Designing a minibinder against a Sinorhizobium response regulator receiver protein

The target is a response regulator receiver protein from Sinorhizobium.

Target sequence: MTKIVLVDDDDHVRESLENLLESAGFEFRSYSTGEDLLREEGWRECHCLVLDVRMPGITGLEVQSELSERHGVPPVIFLSAQTDPDTIDTALAAGASAFLSKPFDDDELLAVLEHVSSGKD

Starting binder sequence: NPPPPMSYLMFIFLLAQLIKLAEAGKIEEAEKLVERYEPRLERYARRHGLMREWKRVQRLIRRVRRRR

Here is the predicted structure of the unmutated complex.
């Protein structure tokens, strides 16, 4: 079963992601902060990590930076309300597998998750 | 510091974003993405047989630009 881990501090976005993942049959675990993800080592043994780019405290980009030197880090998909070129380039430089805008389209997100989970480049 | 090579998912995201911006009439925002990514988009499209898709998006942006 494909396991997704997601981090977003916005309760409505996080709930929307959870509802979508449940309806699509993914196993998942969610966090409201990057600090909790890192403390609990929540990225381990998941197929994909969905990160909000900008969060209070440690940002999604900073979480990716923390993980960049570790083994077994899954592909990262960023979600962002900001889609300017500097934001996109920063996510790409951090090693993101994909980037999606918020609010997200359900079908677009599912297609990305399936692509990443299948191991396609 | 150069960004990493473009992936399929990033190519699709950028094309979708360009289409959304062009259809919304936000040509200045679309042009910012083109200015930043056009060489990489074209190289990726050529390497992976996606030039038809890329050229279609380019034509859309030119059409919207003319209406300004």

All structures here are modelled, and their effects on binding are computed rather than measured.

The first variant is Q17H+L33M+Y37F. In the binder's first helix, Q17 hydrogen bonds to target T83. In its second, L33 rests on target P85, while Y37 lies against P85, I88 and D89 and hydrogen bonds to P85 and D89. Together the substitutions are predicted to stabilize the complex greatly, and this becomes the current lead. H17 keeps the bond to T83 and adds packing, M33 extends to I88, and both F37 and binder M6 now touch target L92. Broader nonpolar contact probably outweighs the lost tyrosine hydrogen bonds, though no substitution can be credited alone.

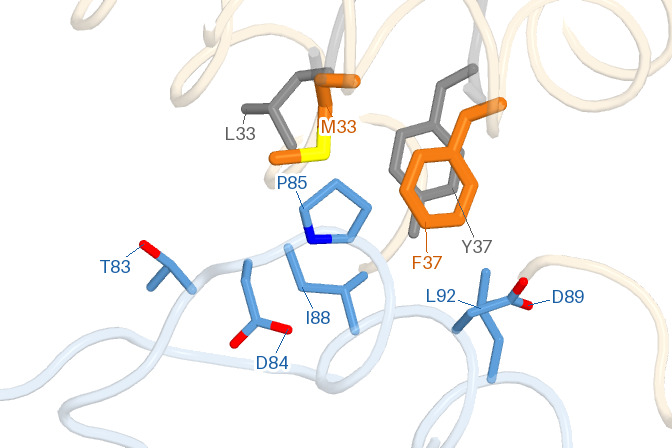
Y37F and L33M near target P85, I88, D89 and L92, with old side chains in gray, new ones in orange and target residues in blue. Dashes in these pictures mark polar contacts in a single prediction; the text counts only contacts that most of the models share.

Next, F37L replaces the ring that covers target P85, I88, D89 and L92. This is expected to hurt badly. Leucine loses P85 and only grazes the other three, suggesting that the site needs a broad, flat side chain as well as hydrophobicity.

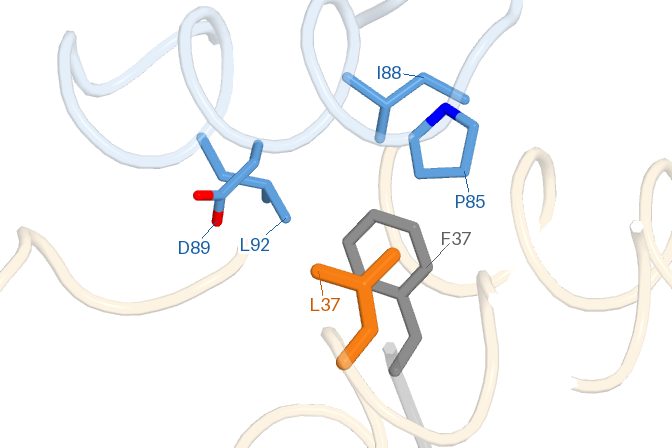
F37L beside target P85, I88, D89 and L92.

P4S+M6L+M10K alters the binder's opening loop, where P4 touches target G95 and M6 touches L92, and its first helix, where M10 lies on L92, A98 and F99. By the model, the variant is far less likely to bind. It has no reliable placement on the target. Burying a lysine charge on M10's nonpolar patch is a plausible cause, although the loop changes may contribute.

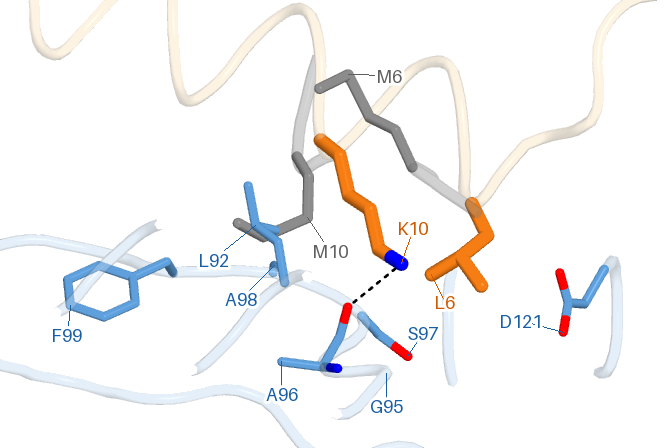
M10K and M6L with target L92, A98 and F99.

In L9Y+F37A+R40Q, the F37 ring goes, along with a first-helix leucine that sits on target A98, V112 and H115 and a second-helix arginine paired with D89. The set is predicted to destabilize the complex severely. Y9 keeps the leucine's partners, but A37 and Q40 merely brush L92, and binder Y8, F13 and L14 lose contacts. Added packing by binder S7 and K32 apparently cannot repay the missing ring and salt bridge.

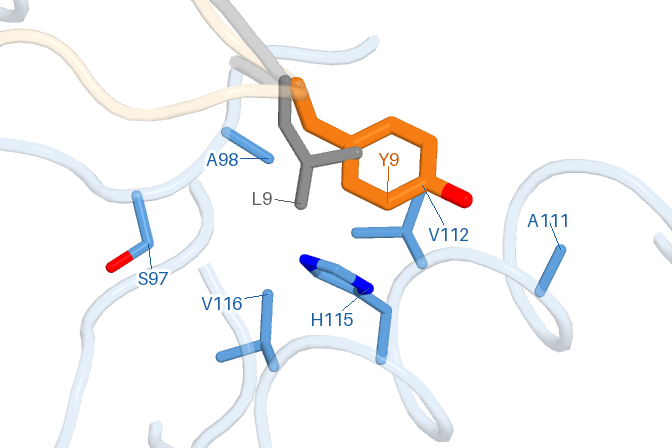
L9Y among target A98, V112 and H115.

S7D changes a loop serine that hydrogen bonds to the backbone of target S97. The substitution is expected to hurt. Aspartate scarcely reaches S97, and binder P4 comes away from target G95. The likely problem is that a short, negative side chain gives up the bond and offers nothing in exchange.

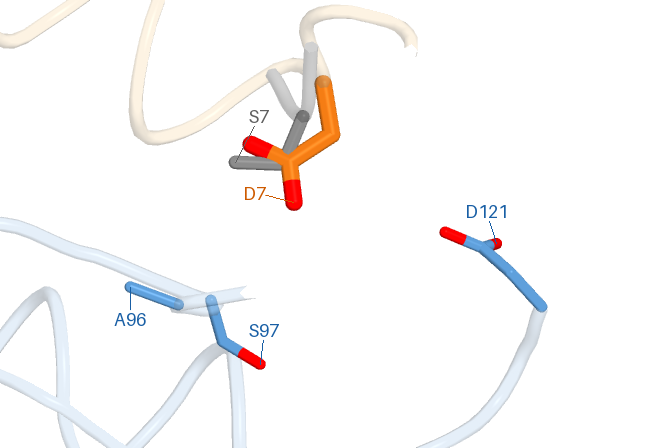
S7D near target A96, S97 and D121.

Y8N+K32Q+R36E involves Y8, which leans on target H115 from the first helix, and two second-helix residues: K32, which skims P85, and R36, which touches P85 and forms salt bridges with D86 and D89. Binding becomes much less likely, by the model, and no dependable bound arrangement emerges. Glutamate facing two aspartates should be repelled, though its effect is not isolated here.

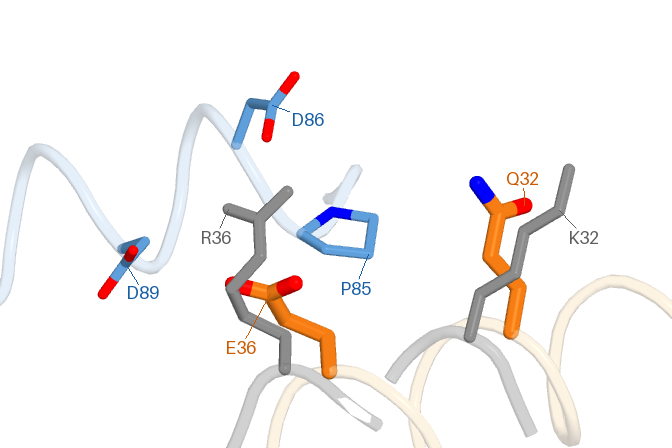
R36E and K32Q with target P85, D86 and D89.

H17E exchanges the histidine that both packs against target T83 and hydrogen bonds to it. The prediction is a strongly destabilized complex. E17 still touches T83 but bonds to target S101 instead, while binder M33 loses P85 and I88. Histidine may therefore help hold the binder where its second helix can pack.

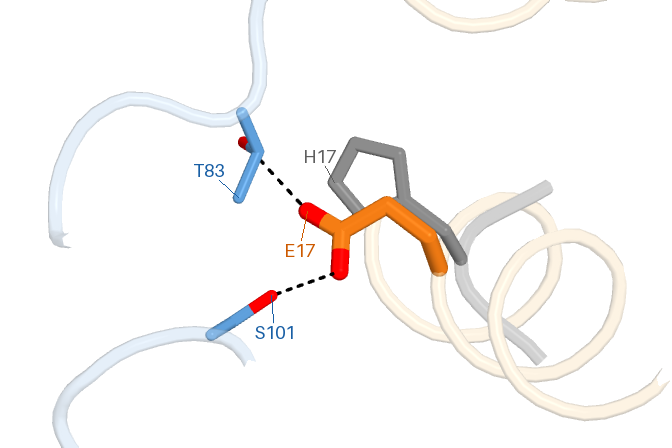
H17E with target T83 and S101.

F13V+R40K+Y44N changes the first-helix ring lying on target I88, F99 and L100, the arginine paired with D89, and a second-helix tyrosine with no lasting target contact. It is expected to hurt considerably. V13 retains only L100, and K40 hardly meets D89. Binder K20 gains a salt bridge to target E108, but binder P4, S7 and Y8 lose contacts. Valine is probably too small for the site, and the lost pairing with D89 may add to the cost.

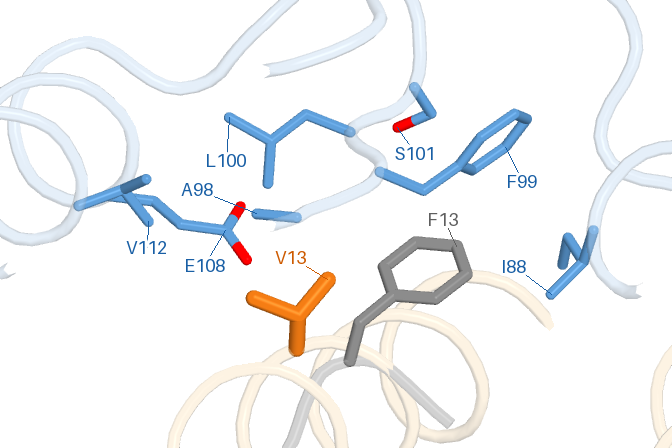
F13V near target I88, F99 and L100.

P4F+L14Y+R36E replaces the proline on target G95, a first-helix leucine on I88, and the arginine bridging D86 and D89. The model makes this variant far less likely to bind and cannot position it with confidence. Charge reversal is again a suspect, though the two larger rings could also crowd the interface.

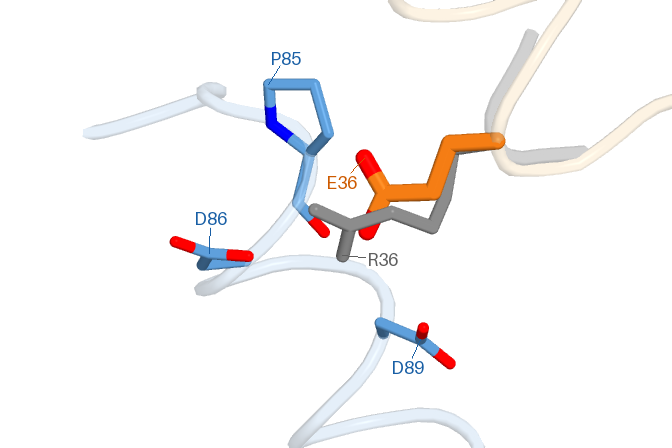
R36E, overlaid on the current lead's pose, with target P85, D86 and D89.

K32L+F37M+R40K stays within the second helix, at the lysine skimming target P85, the ring spanning P85 to L92, and the arginine paired with D89. A large destabilization is predicted. L32 settles on P85, and binder S7 and M10 add packing, but M37 holds only D89 and L92, and K40 has no stable partner. Binder L14 also leaves target I88, and H17 loses its bond to T83. Methionine and lysine seem to preserve general character without preserving fit.

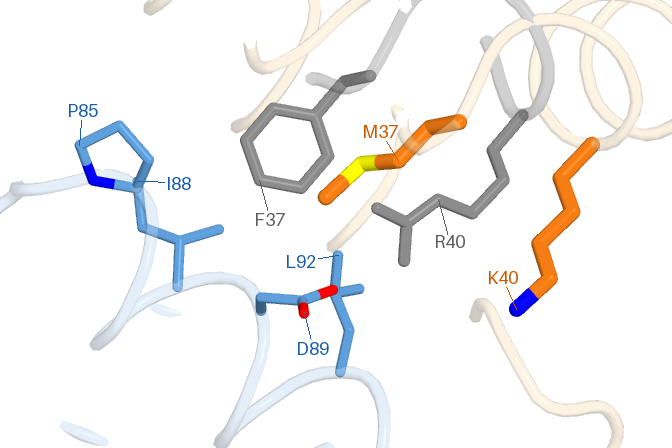
F37M and R40K beside target P85, I88, D89 and L92.

M6I+M33I+F37W enlarges the ring at 37 and puts branched side chains where M6 meets target L92 and M33 meets P85 and I88. This is expected to hurt a great deal. I6 nearly loses L92, I33 loses I88, and W37 loses P85, while binder P4, F13 and R36 also shed contacts. Isoleucine may lack methionine's reach, and tryptophan may be too bulky to sit as phenylalanine does.

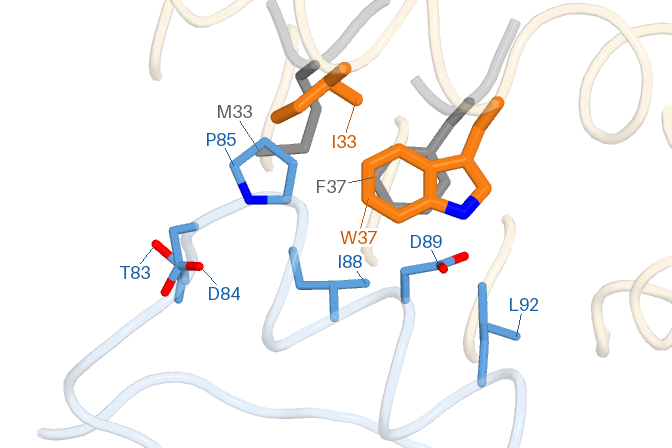
F37W and M33I near target P85, I88, D89 and L92.

S7K replaces the loop serine bonded to the backbone of target S97. It is predicted to stabilize the complex, and joins the first three substitutions in the current lead. K7 packs against S97, and binder M10 gains target A96. Since lysine and aspartate both give up the hydrogen bond, the difference plausibly lies in lysine's long aliphatic stem. Its charge might matter too, but no new salt bridge appears.

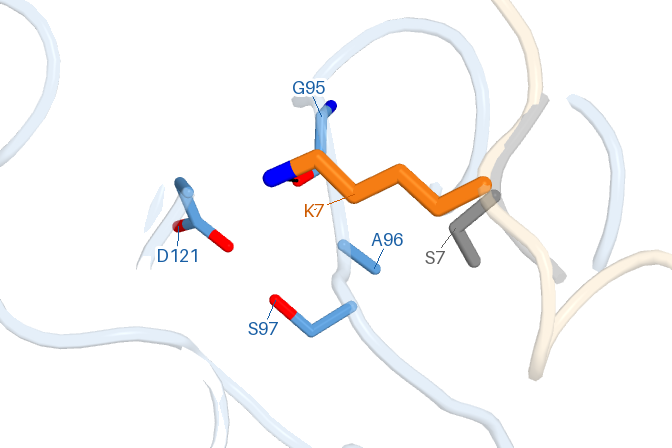
S7K near target A96, S97 and D121.

F37L returns on this new background, where the ring still covers target P85, I88, D89 and L92. By the model, binding is again far less likely. This time there is no trustworthy bound structure, so K7 apparently cannot make up for the ring.

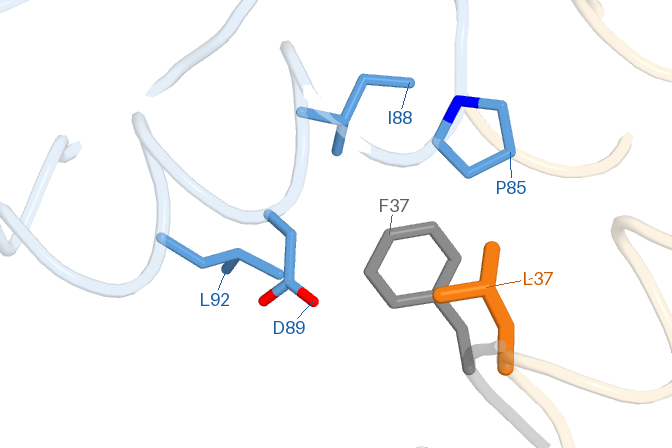
F37L, superimposed on the current lead's pose, with target P85, I88, D89 and L92.

M10F+F13R+M33S changes M10, which lies on target L92 and the stretch from A96 to F99, F13 on I88 and F99, and M33 on P85 and I88. The combination is predicted to destabilize the complex greatly. Its placement is uncertain, but putting a charge into the nonpolar center while resizing both methionines would probably spoil the packing.

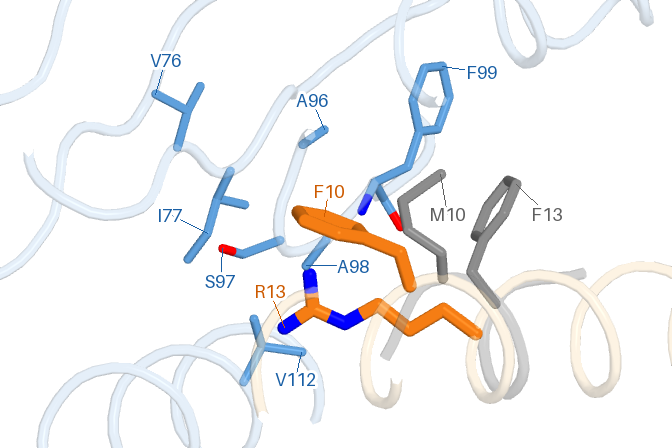
M10F and F13R, laid onto the current lead's pose, with target A96, S97, A98 and F99.

P4Y+F13H+R36P alters the proline now touching target A93 and G95, the ring on I88 and F99, and the arginine paired with D86 and D89. It is expected to hurt severely, and the model settles on no convincing complex. Proline cannot form salt bridges and may kink the helix, while histidine is more polar than the ring it replaces, but their shares cannot be separated.

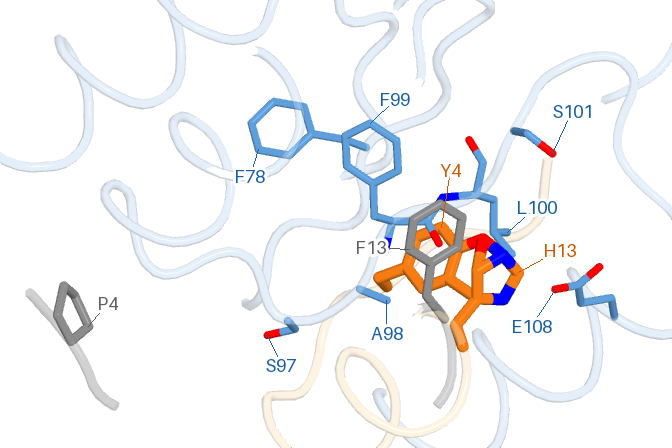
P4Y and F13H, overlaid on the current lead's pose, with target A98, F99 and L100.

M10H+K20R+F37L combines changes to the methionine lying along target A96 to F99, a first-helix lysine that grazes S101, and the ring spanning P85 to L92. The variant is much less likely to bind, by the model, and its contacts cannot be read reliably. F37L alone could account for that, so little can be concluded about the other two.

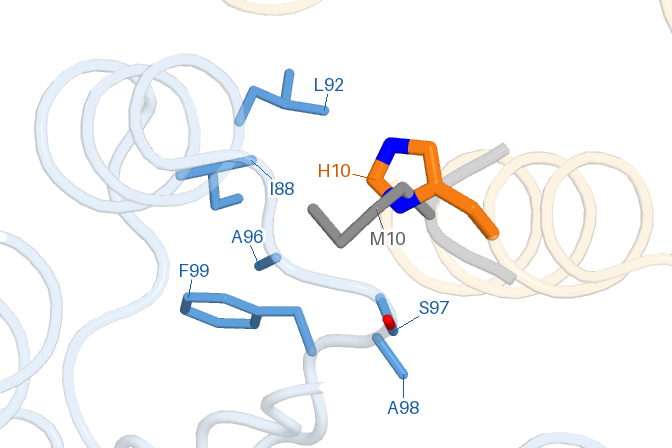
M10H, placed on the current lead's pose, with target L92, A96, A98 and F99.

The best design overall carries S7K+Q17H+L33M+Y37F. Its interface is confidently modelled, and it is predicted to form a far more stable complex than the starting binder.

Final sequence: NPPPPMKYLMFIFLLAHLIKLAEAGKIEEAEKMVERFEPRLERYARRHGLMREWKRVQRLIRRVRRRR

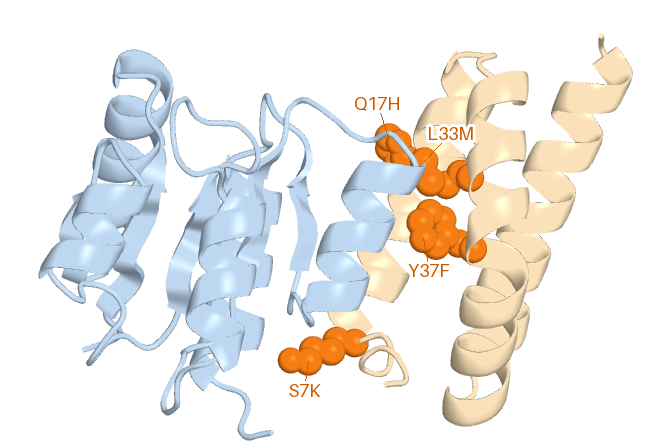
The whole final complex, with the target in pale blue, the binder in pale orange and the side chains from S7K, Q17H, L33M and Y37F as orange spheres.

The predictions favor a binder that lays closely fitted nonpolar side chains over the target's helix at P85, I88 and L92 and its strand at A98 and F99. Phenylalanine at binder position 37 has the clearest support. Methionines at 6, 10 and 33, phenylalanine at 13 and leucine at 14 complete the patch, with Y8 and L9 extending it toward target H115, though these were changed only in combinations. Around that patch, the predictions favor histidine at 17 against target T83, lysine at 7 against S97, and arginines at 36 and 40 facing the acidic D86 and D89.

They disfavor leucine at 37 and acidic residues at 7 or 17. On the less direct evidence of combined substitutions, they also argue against other smaller or bulkier side chains at 37, charges at 10 or 13, and giving up either arginine's salt bridges.